The target was an MmcQ/YjbR family DNA-binding protein from Bacteroidota.

Target sequence: MVDVHTFKTLALALPDTEELPHFDRASFRWKKKIFATLRESDSLGMVQLSLTDQDVFCAFDSGQAFYPVPNAWGKGGSTFVNLSLVREDMLADALNCAYQNLISKHTAKGKKK

Starting minibinder sequence: QNYFMYALYATAGGRIYYVDLLVRDDGVVFANLMLPDRPVRPVTIRIDGDPDLSDEEQRAVARRVIEAAQ

Folding the sequences together gives this model.
């Protein structure tokens, strides 16, 4: 079980990240791109993972703490995190994976012509 | 496939809309259009060019999402 404060602390510990409000949730961004969100009203997190990482995290506990967002969002790697069920170490790993996925896509794009 | 996720607000017709964008590297954009006290409205559009959008490009895509929802 992870509380809202811990989620935000873990997300903002990643270099050059910021929190901005968006509609009914907090968003966590690197260079204005989102790697995670948190809907504080019901403690529902989201991490933007690669498909490989999504499979790993969703398989870890049979999809209880981590499960894909419905439809195209989930097929694109968007993954819900239930803060009531998740272990803090697993959440920290997922946030870091989402962050690394984002920065690697940005870096690789700049180098591939 | 690579995806970039953006979230912003845009104004149209005197209203503020909140828009989530999931941009695929082939130009397909999956969007959620959100207003207070209304159900989320999914919209799909297609764009040309680089899916790593500048701020100005994000605003342009959000406007197209709003127009497509009308």
């Amino acid at each position: 079980m992870v509380d809202v404060h811990t989620f935000k602390t873990l997300a903002l510990a990643l270099p050059d990240t910021e929190e901005l409000p968006h509609f009914d949730r907090a968003s966590f961004r690197w260079k204005k791109k989102i790697f995670a969100t948190l809907r504080e009203s019901d403690s529902l997190g989201m991490v933007q993972l690669s498909l490989t990482d999504q499979d790993v995290f969703c398989a870890f506990d049979s999809g209880q703490a981590f499960y894909p967002v419905p439809n195209a969002w989930g097929k694109g790697g968007s993954t819900f995190v239930n803060l009531s069920l998740v272990r803090e170490d697993m959440l920290a790993d997922a946030l870091n994976c989402a962050y690394q996925n984002l920065i690697s896509k940005h870096t690789a794009k700049g180098k591939k012509k | 496939q690579n995806y970039f996720m953006y979230a912003l607000y845009a104004t149209a017709g005197g209203r503020i809309y909140y828009v989530d964008l999931l941009v695929r590297d082939d130009g397909v954009v999956f969007a959620n259009l959100m207003l207070p006290d209304r159900p989320v409205r999914p919209v799909t559009i297609r764009i040309d060019g680089d899916p790593d959008l500048s701020d100005e490009e994000q605003r342009a895509v959000a406007r197209r999402v709003i127009e497509a929802a009308q």

All structures and binding effects described here were predicted by computation, and none was measured.

The first candidate carried L21R, in the binder's second strand, where leucine had grazed target W73. The variant was predicted to bind far worse and was dropped. No reliable pose emerged. Because the leucine had so little target contact, a charged replacement may have disturbed the binder's own packing.

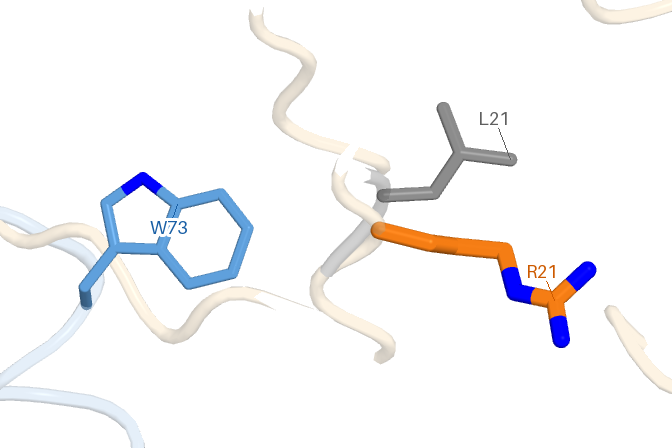
L21R near target W73, with the variant laid onto the earlier pose, the old side chain in gray, the new one in orange and the target in blue. These views use one predicted model apiece and draw its polar contacts as dashes; a bond that most other predictions lack is treated as absent in the text.

Y6A shortened a first-strand tyrosine that had rested against target K33. With this change, predicted binding was greatly reduced, and the parent sequence was kept. The binder could not be placed with confidence. Alanine presumably could not replace the broad surface that an aromatic ring offers to the hydrocarbon part of a lysine.

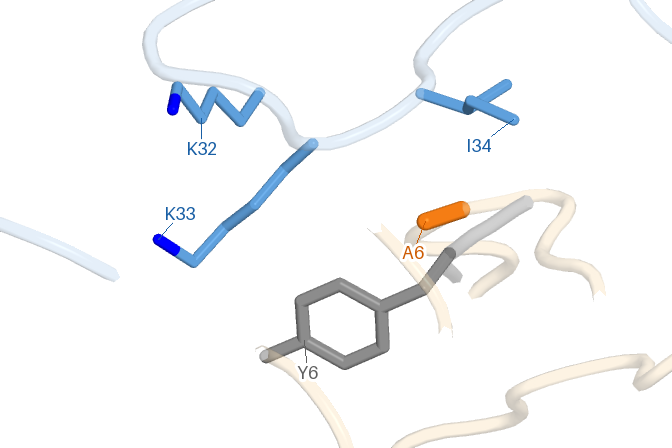
Y6A, laid onto the earlier pose, with target K32, K33 and I34.

P51F replaced a loop proline that had lightly touched target K109. The variant was expected to bind more strongly and became the parent sequence. The phenylalanine also only brushed K109, but binder F4 gained contact with target L102, while binder D52 lost a hydrogen bond to target H106. Removing the proline may have let the loop and nearby F4 settle more favorably.

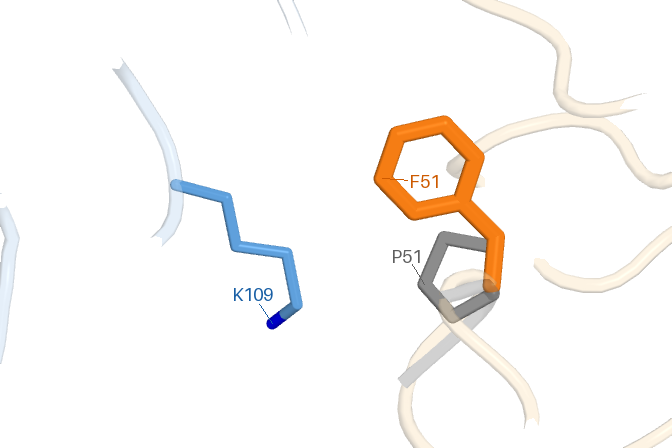
P51F beside target K109.

F30M changed a third-strand phenylalanine that had lain against target A72. Judged against the parent sequence, the variant's predicted hold was looser, and it was set aside. Methionine made only glancing contact with target A72 and W73, suggesting that a flexible chain covered this patch less well than a flat ring.

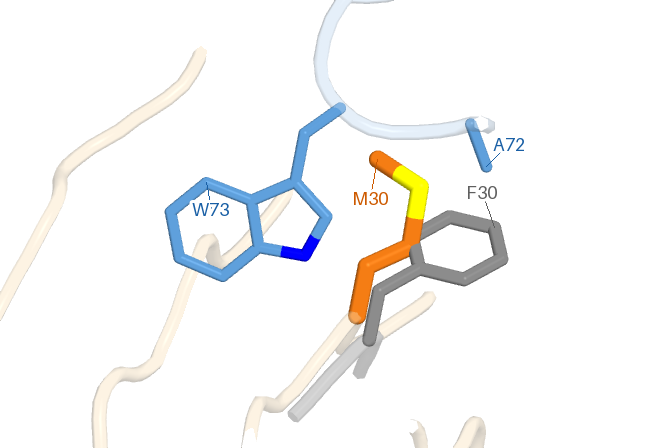
F30M with target A72 and W73.

D52M replaced a loop aspartate that had formed a salt bridge with target K33 and leaned against target K109. This candidate was modelled as a much poorer binder and was discarded. It adopted a different pose, in which the methionine had no lasting target contact. The negative charge had probably helped anchor the loop between the two lysines.

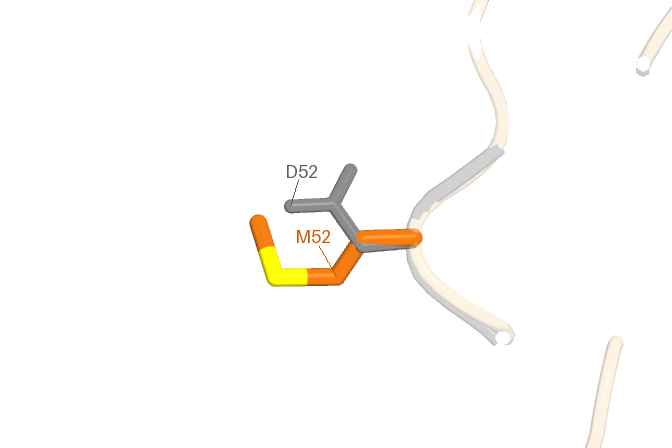
D52M, with the old binder laid onto the new pose and no target residue close enough to be drawn.

Y3K altered a first-strand tyrosine that had contacted target G76 and made a backbone hydrogen bond to target K105. With Y3K applied, predicted binding was reduced, so the parent sequence stood. The lysine still met G76 and hydrogen-bonded to its backbone, and binder M5 gained contact with target Q48, but the K105 bond was absent. Losing that bond and the ring, while adding positive charge near target lysines, likely outweighed the gains.

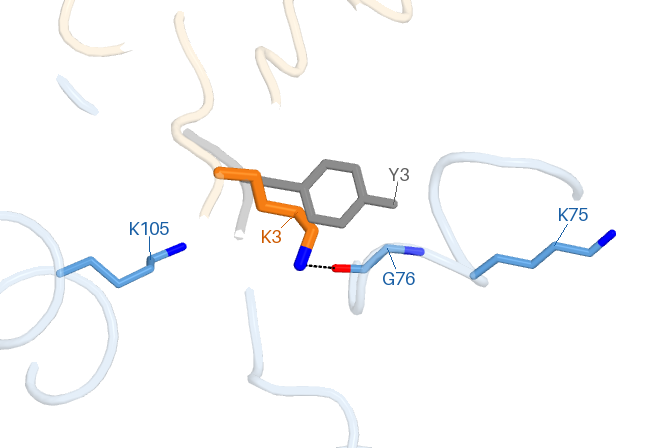
Y3K with target K75, G76 and K105.

D55N removed the charge from a helix aspartate that had lain against target K32 in a salt bridge. The variant was expected to bind more weakly than the parent sequence and was not retained. Asparagine scarcely reached K32. As the two side chains are similar in size and shape, the lost charge was the likely cause.

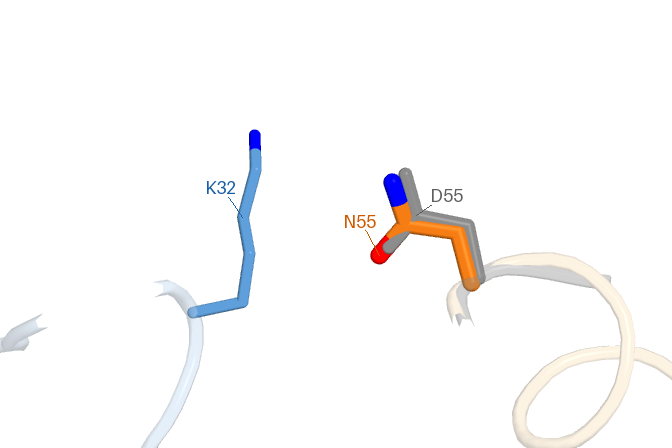
D55N beside target K32.

L8E replaced a first-strand leucine that had made marginal contact with target H22. The variant's computed hold on the target was far looser, and it was rejected. No dependable pose was found. Glutamate may have been a poor substitute in hydrophobic packing that supported the binding strand.

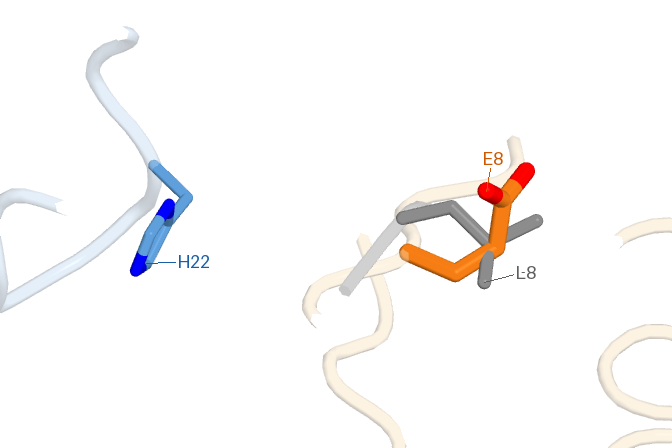
L8E near target H22.

N32D added a negative charge to a third-strand asparagine that had sat against target W73. The prediction showed neither gain nor loss in binding, and the parent sequence was unchanged. Aspartate kept the contact and added a hydrogen bond to W73, while binder M34 lost contact with target H22. These effects may have offset each other.

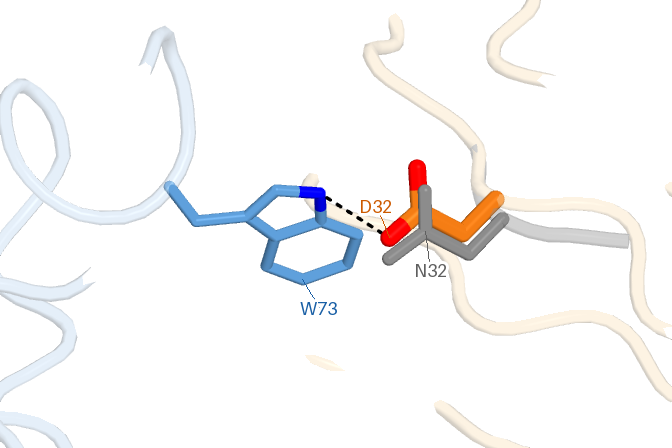
N32D beside target W73.

L22H changed a second-strand leucine that had also rested on target W73. Predicted binding fell sharply with this change, and it was not carried forward. The histidine touched target W73 and G76, and binder Y3 gained hydrogen bonds to target Q48 and the G76 backbone. Despite these additions, a more polar side chain apparently suited the tryptophan surface less well than leucine.

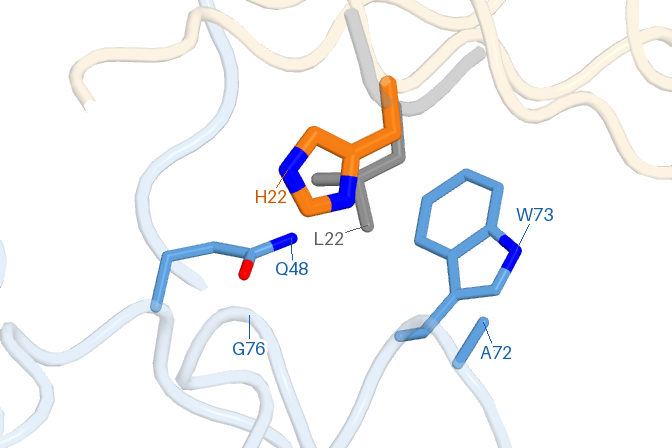
L22H with target Q48, A72, W73 and G76.

L35E replaced a loop leucine that had skimmed target F23. The variant was expected to bind more strongly and was adopted as the parent sequence. Glutamate touched F23 just as faintly, so the contacts did not explain the gain. An acidic residue may simply have been compatible with the many basic residues at this site.

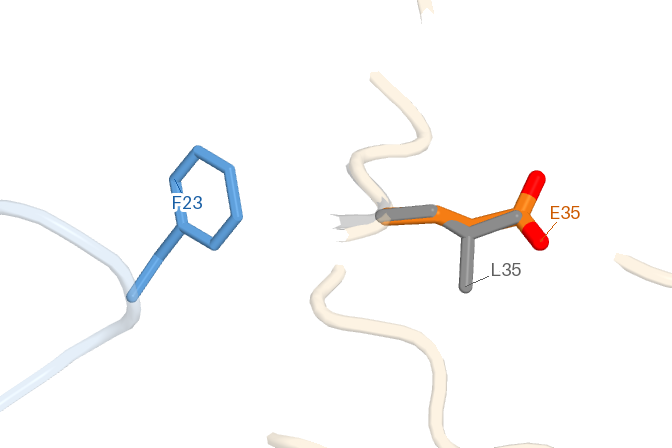
L35E near target F23.

I16R changed a second-strand isoleucine with no persistent target contact. Relative to the parent sequence, the predicted hold was firmer, and the change was carried forward. Arginine likewise stayed clear of the target, and binder D52 lost a salt bridge that it had been making with target K109. Nothing in the contacts accounted for the improvement.

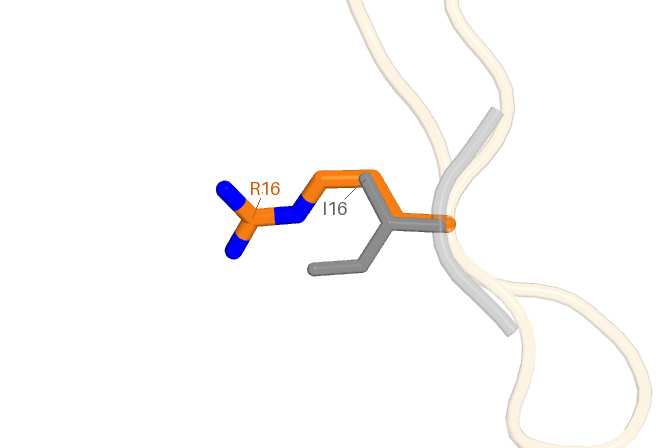
I16R, with no target residue close enough to be drawn.

L22Q returned to the second-strand leucine lying against target W73. This variant was predicted to bind far worse and was dropped. Glutamine still met W73, binder Y3 gained hydrogen bonds to target Q48 and the G76 backbone, and binder M5 reached Q48. However, binder N32 lost its W73 contact and binder D20 lost its salt bridge with target R25. Together with L22H, this suggested that position 22 needed a hydrophobic side chain, and that extra hydrogen bonds nearby could not compensate for its loss.

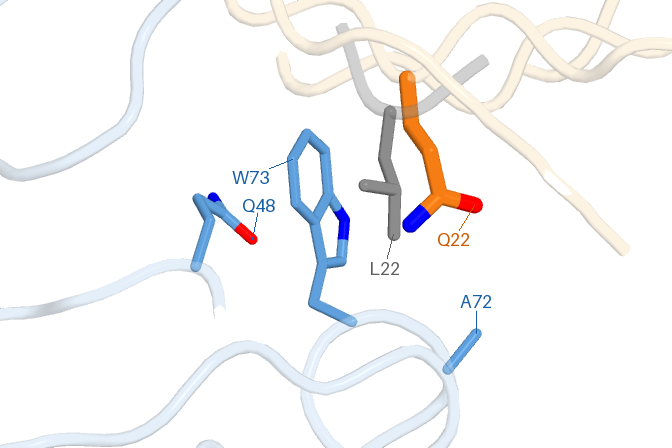
L22Q with target Q48, A72 and W73.

I45V trimmed a fourth-strand isoleucine that had no sustained contact with the target. With this change, predicted binding was essentially maintained, and the parent sequence was kept. Valine also lay away from the interface, and its similar branched shape was probably easy to accommodate. The salt bridge between binder D20 and target R25 disappeared here too, implying that it contributed little.

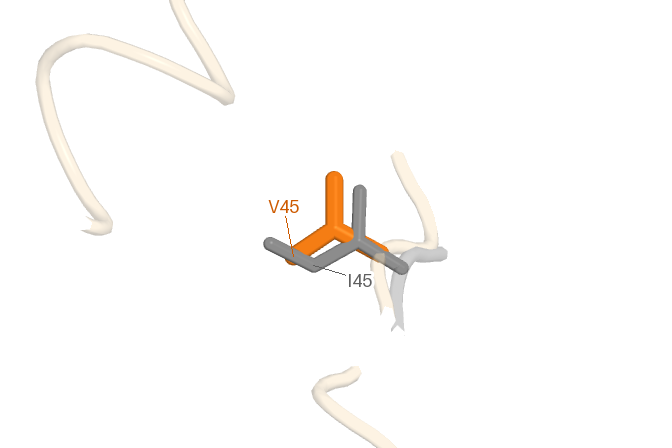
I45V, with no target residue near enough to be shown.

Q58L replaced a helix glutamine that had been in slight contact with target K32. The variant was expected to show stronger binding and became the parent sequence. Leucine made no regular target contact, leaving the gain unexplained at the interface. It may have stabilized the helix that presented binder D55 to K32.

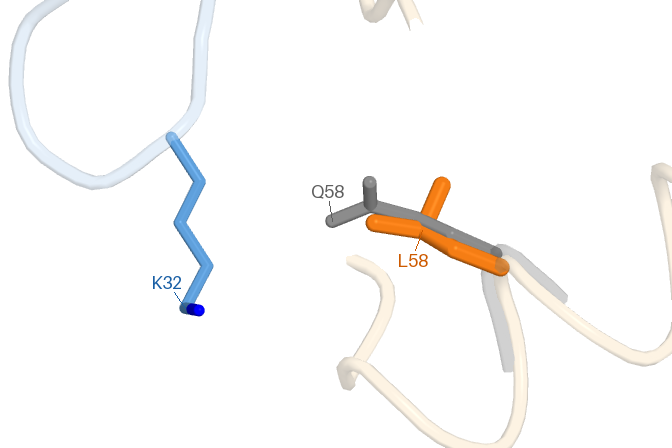
Q58L with target K32.

E35P changed the loop glutamate introduced earlier, which had only grazed target F23. Against the parent sequence, the modelled hold was much looser, and the change was discarded. Proline made no consistent target contact. Binder D52 regained its hydrogen bond to target H106, but binder F4 lost contact with target L102, and binder A7 and D20 both lost their interactions with target H22. Since both leucine and glutamate had been tolerated here, the backbone constraint of proline, directly before binder P36, probably shifted the binding surface.

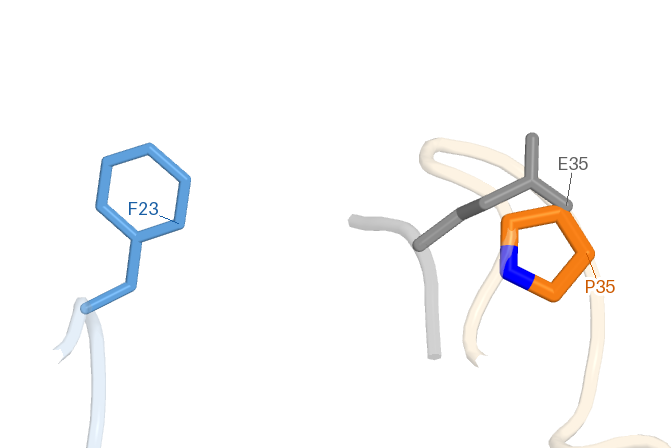
E35P near target F23.

The best design overall combined P51F, L35E, I16R and Q58L. It was predicted to bind far better than the starting design, with a confidently modelled interface.

Final sequence: QNYFMYALYATAGGRRYYVDLLVRDDGVVFANLMEPDRPVRPVTIRIDGDFDLSDEELRAVARRVIEAAQ

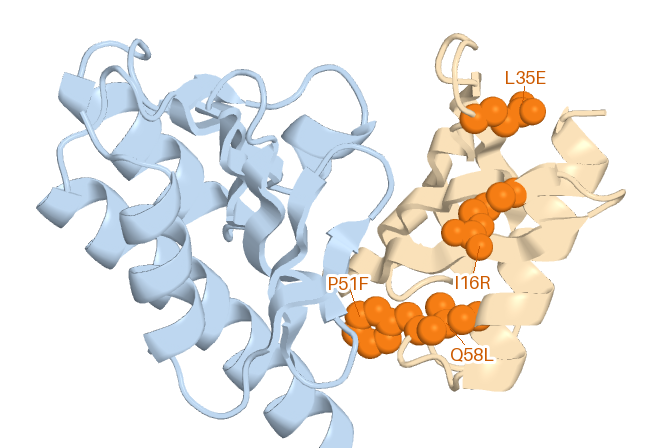
The final complex, with the target in pale blue, the binder in pale orange and the side chains that differ from the start as orange spheres.

Overall, the predictions favored a binder whose first strand paired with the target through a backbone hydrogen bond from M5 to target I34, with the M5 side chain against target I34, M46 and W73. Aromatic residues flanked this anchor: binder Y3 at target G76, F4 among target K33, L102, K105 and H106, and Y6 against K33. Around target W73 and A72, the predictions favored hydrophobic leucine at binder position 22 and an aromatic ring at 30, while 32 accepted asparagine or aspartate. Binder Y18 and M34 covered target H22 and F23, and binder D20 hydrogen-bonded to H22, although these positions, like F4 and M5, were not varied.

The target's lysines were best met with acidic side chains. In the final model, binder D52 paired with target K33 and K109, D55 with K32, and the untested D50 with K109. The retained changes all lay at the edge of the interface or outside it, and only F51 rested against the target in the end, at K109. The predictions argued against neutralizing binder D52 or D55, removing the rings at 3, 6 or 30, placing polar residues at 22, replacing the leucines at 8 or 21 with charged residues, and introducing proline at 35.